# Fitting a nanobody to a ParB/Srx family domain

How can a binder cover an oily patch that has charged groups all around it? Hydrophobic side chains gain from being buried, while charged and polar groups need either water or a partner. That is the problem at this site on a ParB/Srx family N-terminal domain-containing protein from Vibrio. The binder is a nanobody of 126 residues.

Target sequence: MQNHLIITDQERSDDVEIISVDKLREFYNPFSAWFELMGSPITKEEVFACIEAGEAELVFTELFTQADKFTEEQANKARKNHIKKIAYFVVNGFRDPIDVECLDSDDFRINDGNHRLCAAIILGYTHIKAYLGGFLDCAYEAELLTES

Starting nanobody: QVQLVESGGGLVQAGGSLRLSCAVSGRSVSSLFMGWFRQAPGKEREFVAGINSAVDTTYVADSAKGRFTISRDNAKNSVYLQMDSLKPEDTALYYCAAVLAVKHLNVRNEGVYLYWGQGTQVTVSS

Computed backbone of the complex, before any changes:
Amino acid sequence: MQNHLIITDQERSDDVEIISVDKLREFYNPFSAWFELMGSPITKEEVFACIEAGEAELVFTELFTQADKFTEEQANKARKNHIKKIAYFVVNGFRDPIDVECLDSDDFRINDGNHRLCAAIILGYTHIKAYLGGFLDCAYEAELLTES
Amino acid sequence: QVQLVESGGGLVQAGGSLRLSCAVSGRSVSSLFMGWFRQAPGKEREFVAGINSAVDTTYVADSAKGRFTISRDNAKNSVYLQMDSLKPEDTALYYCAAVLAVKHLNVRNEGVYLYWGQGTQVTVSS
């Protein structure tokens, strides 16, 4: 039992946590968050090309779900917008915590903040701010959180 | 396409000096953050020095501070690592690395660099 207060497995934490990016990446790849729509992961090279072109922009990213059939044109536009948003966070930084649902000790879902997590990875951050929901003890078991 | 080619490695006696060069093609060094890394046998690769191309801000690892100096030459599109007062523990394969210079980079983390050279060997004899 660590020195942090362990809340119930089902309760979402109201406090911002500092979690390990490298440990989260063992279970989740944010560059593939839109794989069903786009057919391939976003690459760091695409993000930097976007930055170099001066196209980094905090844009609305497409709401098309895998339940909707996307044309090739729509999928390409969605990919570009996701890249622009990641690029925006790389250039400008970010402050808002990501939102992580802890489903099991090896199963984590990003409810919000895939673009910010991509940017953190590109920028070489070792840790990121997050709200943790679901089974909080799973975050300790996966070493997203550690005791001092 | 960005390519990095290191040169200037070799055998040198302890206390001696070497200058490593990294020639950059495909892009101006003025848009890049340039880093030097080294890997000794059996050890993890480690940051040695880096330079923010836009403002000539330099970064030097504690193990090399006061002995190594990083610089650039825009006319030759190159970055240099001047290594003085060399010690046997400086023996390693030295890599040049680059990434687009953006604010907020954790430049000591090798994972942020997109382009790597093949390395140049530095051997310091006692």
């Amino acid at each position: 039992m660590q020195n942090h207060l362990i809340i119930t497995d089902q309760e979402r934490s109201d406090d911002v946590e500092i979690i390990s990016v490298d440990k989260l990446r063992e279970f989740y790849n944010p560059f593939s968050a839109w794989f069903e729509l786009m057919g391939s992961p976003i690459t760091k090279e695409e993000v930097f090309a976007c930055i170099e072109a001066g196209e980094a922009e905090l844009v609305f990213t497409e709401l098309f779900t895998q339940a909707d059939k996307f044309t090739e044109e729509q999928a390409n536009k969605a990919r570009k917008n996701h890249i622009k948003k990641i690029a925006y966070f790389v250039v400008n930084g970010f402050r808002d915590p990501i939102d992580v649902e802890c489903l099991d000790s090896d199963d984590f879902r990003i409810n919000d903040g895939n673009h910010r997590l991509c940017a953190a990875i590109i920028l070489g951050y070792t840790h990121i701010k997050a709200y943790l929901g679901g089974f909080l003890d799973c975050a300790y078991e996966a070493e997203l959180l550690t005791e001092s | 396409q960005v390519q990095l080619v290191e040169s200037g490695g070799g055998l040198v006696q302890a206390g001696g000096s070497l200058r490593l060069s990294c020639a950059v093609s495909g892009r101006s060094v003025s848009s890049l953050f340039m880093g030097w890394f080294r890997q000794a046998p059996g050890k993890e690769r480690e940051f040695v020095a880096g330079i923010n191309s836009a403002v000539d801000t330099t970064y030097v690892a504690d193990s090399a501070k006061g002995r190594f100096t990083i610089s650039r030459d825009n006319a030759k599109n190159s970055v240099y690592l001047q290594m003085d007062s060399l010690k046997p523990e400086d023996t390693a394969l030295y890599y040049c690395a680059a990434v687009l210079a953006v604010k907020h980079l954790n430049v000591r983390n090798e994972g942020v660099y997109l382009y790597w050279g093949q390395g140049t060997q530095v051997t310091v004899s006692s």

Numbering runs sequentially along each chain, without an antibody scheme. On the target, helices present the hydrophobic F48, I51, V90 and L123 alongside the charged D22, R25, K44, E45 and E52, while a loop carries G124 and Y125. The nanobody approaches mainly through CDR3.

All structures and outcomes here are model predictions, and none has been tested by experiment. Each mutant is built on the working design, the best so far, and compared with it.

## 1. L114E

Does L114E make the association less stable? Yes, it is predicted to, and the edit is dropped. Binder L114, in CDR3, lies against target F48 and K44. With glutamate there, the model finds no reliable placement for the nanobody. Although a lysine is nearby, a carboxylate is probably a poor substitute for leucine against an aromatic ring.

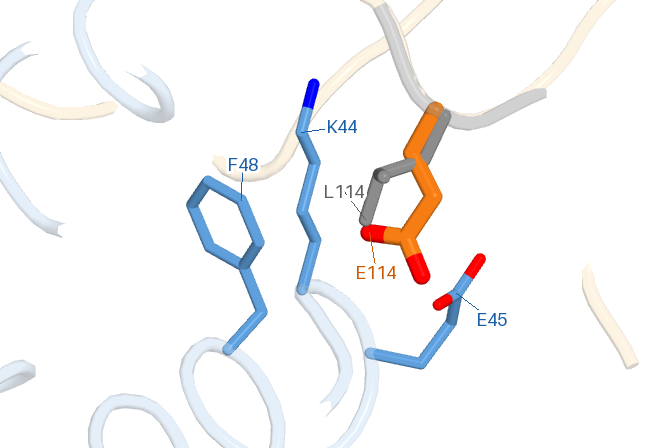
L114E laid onto the earlier design's pose near target K44, E45 and F48, with the old side chain gray, the new one orange and target residues blue. The close-ups each come from a single predicted structure, whose polar contacts are dashed; the text goes by what most predictions agree on, which may be fewer bonds.

## 2. K103P

What happens to binding with K103P? It is predicted to improve, and the edit joins the working design. Lysine and proline at this CDR3 position both only graze target V90, V91 and L123, so the contacts do not explain the gain. Proline restricts the backbone and may help hold the loop in a suitable shape.

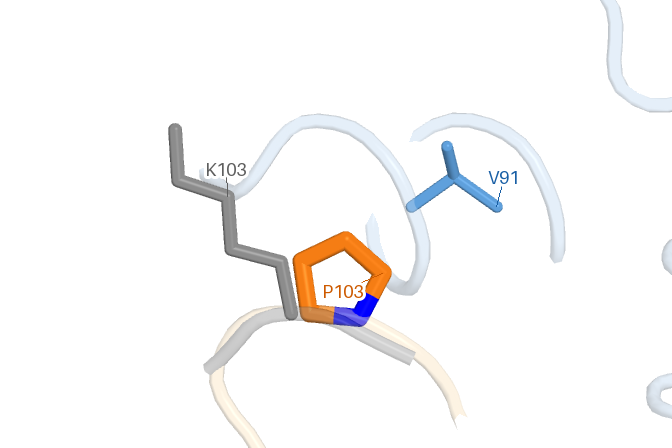
K103P beside target V91.

## 3. V102G

Does binding get better or worse with V102G? Much worse, according to the prediction, so valine stays. Binder V102 rests against target F48 and I51, and the glycine mutant has no dependable docked structure. Removing the side chain probably leaves a gap over the hydrophobic patch, and may also loosen CDR3.

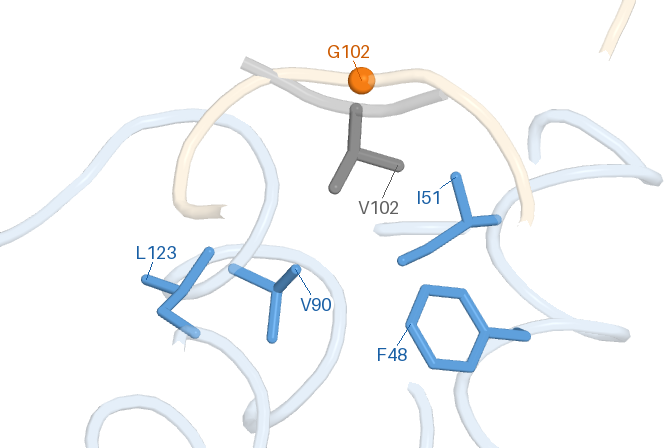
V102G laid onto the earlier design's pose, with target F48, I51, V90 and L123.

## 4. H104L

What does H104L do to affinity? It raises predicted affinity greatly, and the edit is carried forward. Binder H104, in CDR3, leans on target L123. Leucine keeps that contact, reaches target N92, and forms a hydrogen bond to target Y125 through its backbone. Elsewhere, binder L114 picks up target E45, while binder V112 loses its packing against L123.

A nonpolar side chain plausibly suits L123 better than an imidazole does. Leucine's side chain cannot form hydrogen bonds, so the new bond suggests that the loop also settles differently.

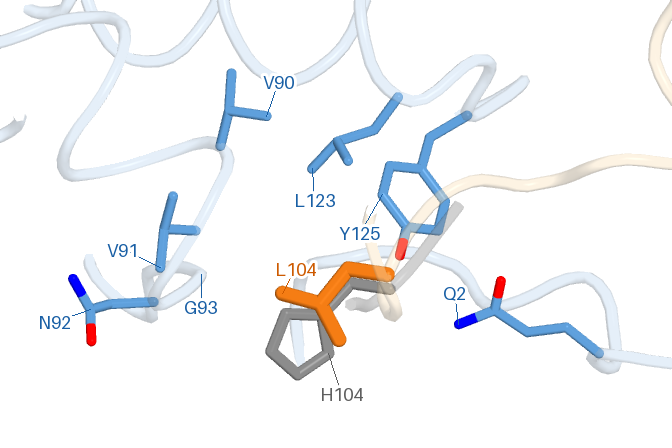
H104L among target residues including N92, L123 and Y125.

## 5. R108T + V112E

In which direction does R108T + V112E push binding? Sharply downward in the model, and neither edit is kept. Both positions are in CDR3: R108 has no lasting contact with the target, and V112 only brushes target I122, L123 and G124. The mutant cannot be placed with confidence. A carboxylate beside those hydrophobic residues could be costly, but the two edits cannot be separated here.

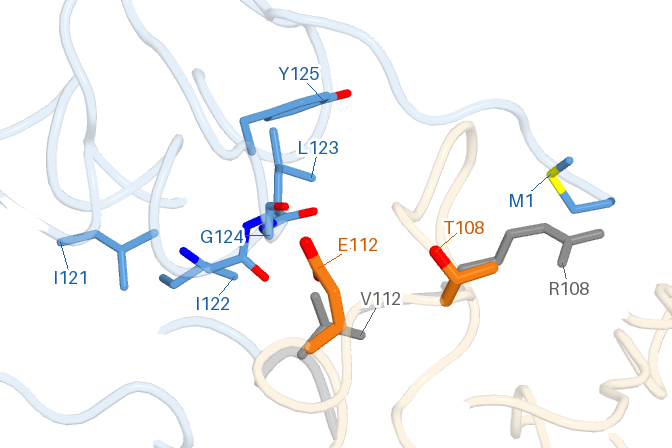
R108T + V112E laid onto the earlier design's pose near target I122, L123 and G124.

## 6. L105W + G111D

Does L105W + G111D destabilize the complex? Yes, it is predicted to be far less stable, and the pair is discarded. In the working design's CDR3, L105 sits against target L123, and the backbone of G111 hydrogen-bonds to target K44. The mutant yields no trustworthy binding arrangement. Tryptophan may fit poorly in leucine's place, or aspartate may disturb the backbone near K44. Either or both could be responsible.

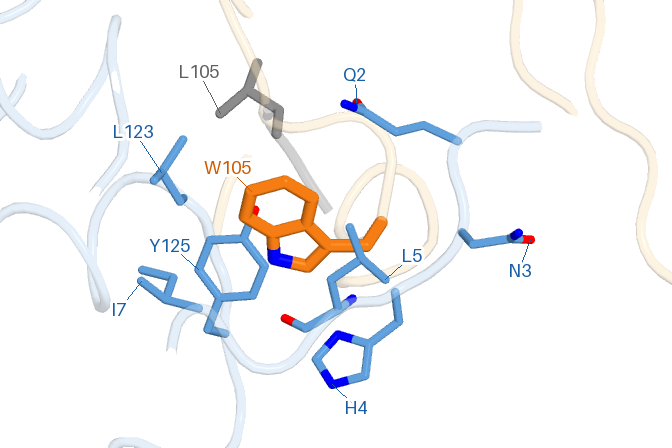
L105W laid onto the earlier design's pose, with target residues including L123 and Y125.

## 7. N106F + V107H

What happens if we go with N106F + V107H? Predicted binding gets much weaker, so the working design stands. Binder N106 makes a backbone-to-backbone hydrogen bond with target L123, and both touches target G124 and hydrogen-bonds to its backbone. Its CDR3 neighbour V107 has no regular target partner.

The model cannot settle on a position for the mutant. Phenylalanine lacks asparagine's amide and may crowd this close approach to the target's main chain, although V107H could contribute too.

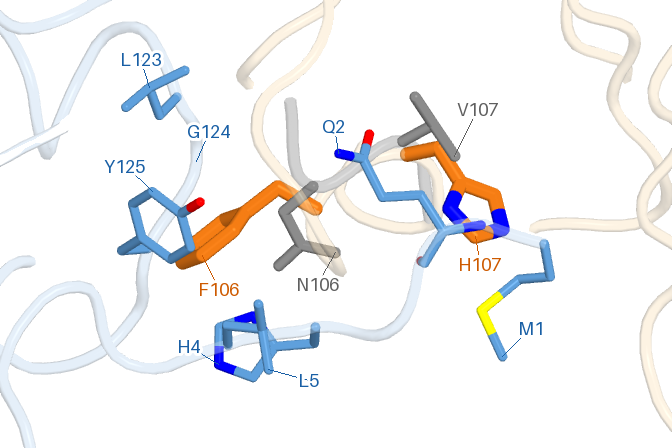
N106F + V107H laid onto the earlier design's pose near target L123, G124 and Y125.

## 8. R108K + V112E

Is binding better or worse with R108K + V112E? Far worse, the model predicts, and both edits are set aside. Binder position 108, which has no stable target contact, keeps its positive charge this time, yet again no reliable pose emerges.

Suspicion falls on the edit shared with mutant 5, V112E, which brings a negative charge to the fringe of target I122, L123 and G124. Both mutants also remove the arginine, however, so that remains an inference.

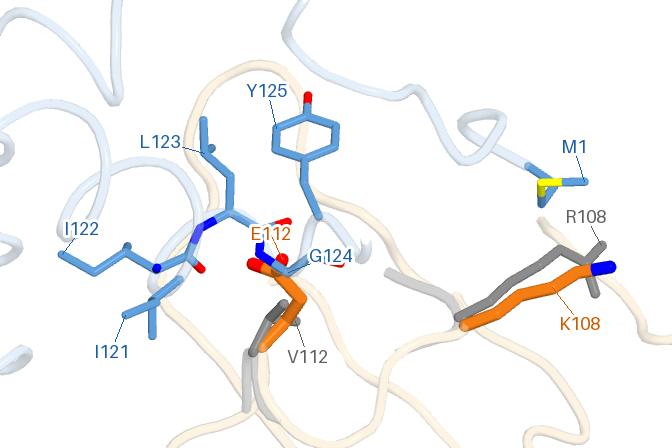
R108K + V112E laid onto the earlier design's pose near target I122, L123 and G124.

## 9. S53T + G111E

What does S53T + G111E do to affinity? It raises the computed affinity, and both edits enter the working design. Binder position 53, in CDR2, makes no consistent target contact before or after. Binder E111 keeps glycine's backbone hydrogen bond to target K44 and adds a salt bridge with target R25, while also coming close to the like charge of target D22.

The salt bridge is a plausible source of the gain, though S53T is not tested separately. Position 111 evidently can accept an acidic residue, so in mutant 6 the trouble may be aspartate's shorter reach or the accompanying tryptophan.

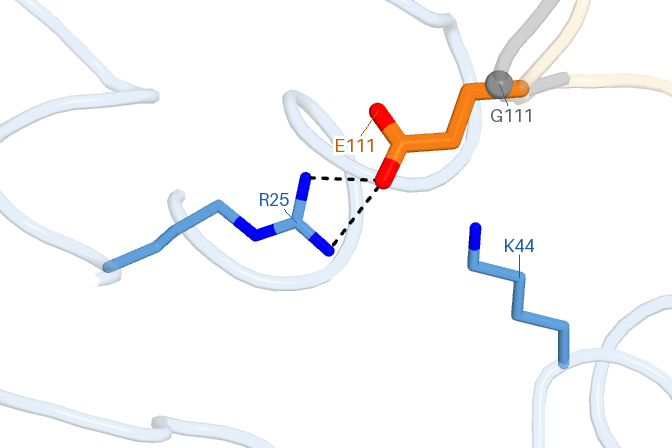
G111E with target R25 and K44.

## 10. P103K

Which way does P103K push binding? Downward in the prediction, so proline is retained. Neither residue at binder position 103 holds a steady contact with the target in this version of the nanobody. The result mirrors mutant 2 and supports the idea that proline acts through the shape of CDR3.

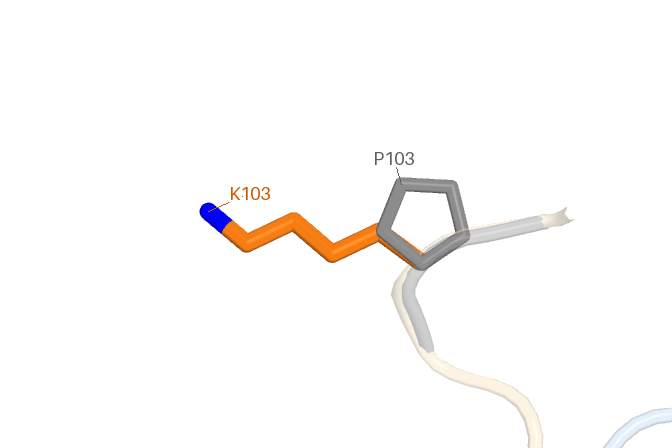
P103K, with no target residue close enough to be drawn.

## 11. V99I

Does V99I make the association less stable? Yes, modelled stability falls, and valine stays. Both side chains at this CDR3 position lie against target F48, so the contacts alone do not account for the loss. Isoleucine's extra carbon may be awkward in a space that valine already fills.

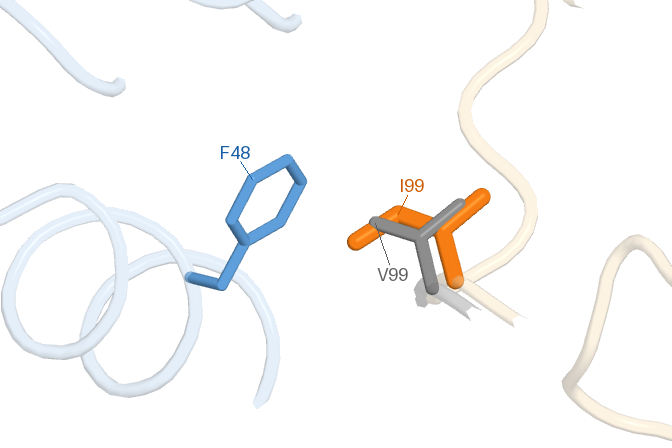
V99I beside target F48.

## 12. L100Y

What happens to binding with L100Y? It is predicted to weaken greatly, and the edit is rejected. Binder L100, in CDR3, spans target F48, I51 and E52, whereas tyrosine keeps only F48. The nanobody shifts on the target, losing the backbone hydrogen bond from binder L104 to target Y125 and the contact between binder L114 and target E45. The larger, rigid ring probably cannot sit where leucine does, with consequences along the loop.

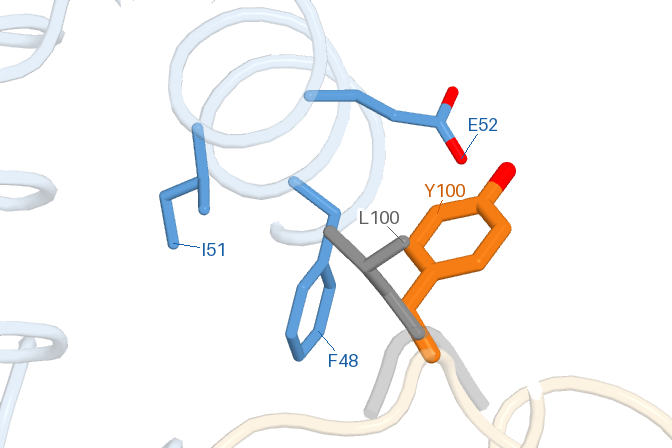
L100Y with target F48, I51 and E52.

## 13. R27N + F33N

Does binding get better or worse with R27N + F33N? Better, by the model's estimate, and both CDR1 edits are carried forward. Binder R27 forms a salt bridge with target E52, which asparagine replaces with a hydrogen bond. Position 33 has no persistent target contact as either residue.

These contacts offer no clear reason for the gain, and neither edit can take the credit alone. They do suggest that a neutral polar partner is acceptable for E52.

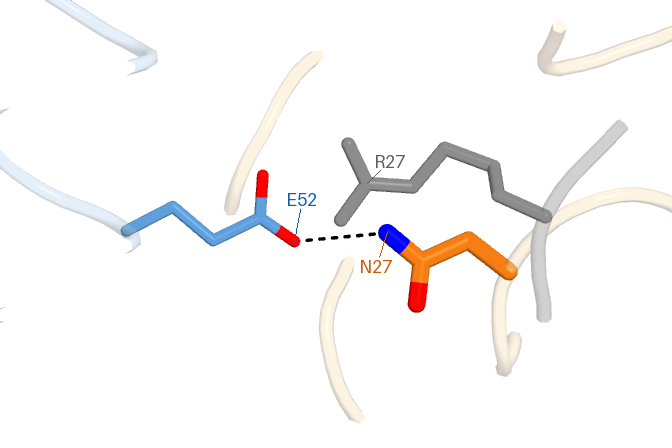
R27N beside target E52.

## 14. L105T

What does L105T do to affinity? It greatly reduces predicted affinity, so leucine remains. Binder L105 rests on target L123, and with threonine the model no longer places the nanobody reliably. The shorter, more polar side chain probably covers L123 poorly. Together with the tryptophan in mutant 6, this suggests a need for leucine's shape as well as its hydrophobicity, though only threonine is tested alone.

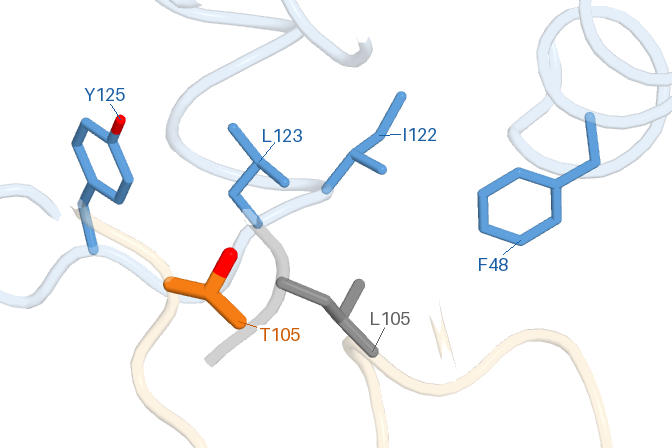
L105T laid onto the earlier design's pose, with target F48, I122, L123 and Y125.

## 15. N27S + L114V

In which direction does N27S + L114V move binding? Downward, as modelled, and the pair is not kept. Serine at binder position 27 loses the hydrogen bond to target E52. Valine at 114 still touches target F48 but trades E45 for K44. Binder Y113 gains a backbone hydrogen bond to K44, while binder V102 loses contact with target V90. Both replacements are shorter and may lack the necessary reach, but their effects cannot be told apart.

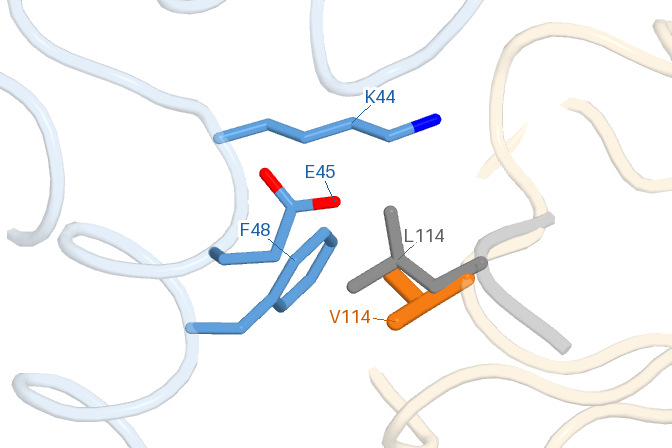
L114V with target K44, E45 and F48.

## The resulting design

The best design overall is mutant 13, which carries R27N + F33N + S53T + K103P + H104L + G111E. It is predicted to bind far better than the starting nanobody, and its interface is modelled with confidence.

Final sequence: QVQLVESGGGLVQAGGSLRLSCAVSGNSVSSLNMGWFRQAPGKEREFVAGINTAVDTTYVADSAKGRFTISRDNAKNSVYLQMDSLKPEDTALYYCAAVLAVPLLNVRNEEVYLYWGQGTQVTVSS

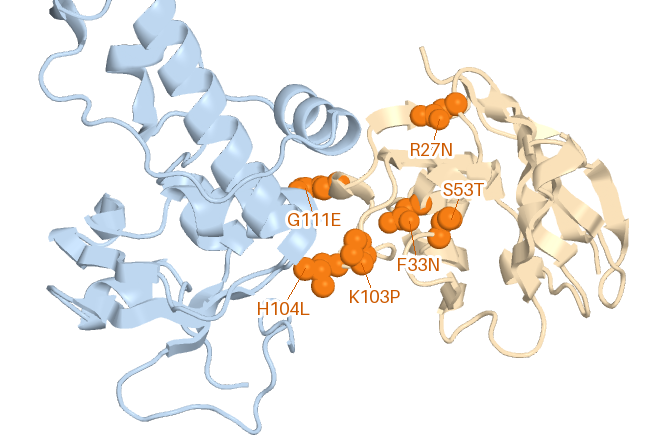
The whole final complex, with the target pale blue, the binder pale orange and side chains that differ from the start as orange spheres.

## What this target wants from a binder

The predictions favor a CDR3 with closely fitted aliphatic side chains. Binder V99, L100, V102 and L114 gather around target F48, with L100 and V102 also covering I51. Binder L104 and L105 cover target L123, and leucine at 104 gives the largest predicted gain from a single edit. Proline is preferred to lysine at 103, probably for loop shape.

Around this core, the predictions favor well-placed polar groups. Binder N106 and N109 hydrogen-bond to the backbone of target G124, although N109 is never varied. Binder E111 pairs with target R25 and bonds to K44 through its backbone, while binder N27 reaches target E52. Both arrive in paired edits, so their individual value is uncertain.

The predictions argue against extra bulk at binder positions 99 and 100, glycine at 102, threonine at 105 and glutamate at 114. On evidence from paired edits only, they also discourage glutamate at 112 and aromatic residues at 105 and 106. What they favor is a snug hydrophobic centre, with charge kept to the rim where a partner is within reach.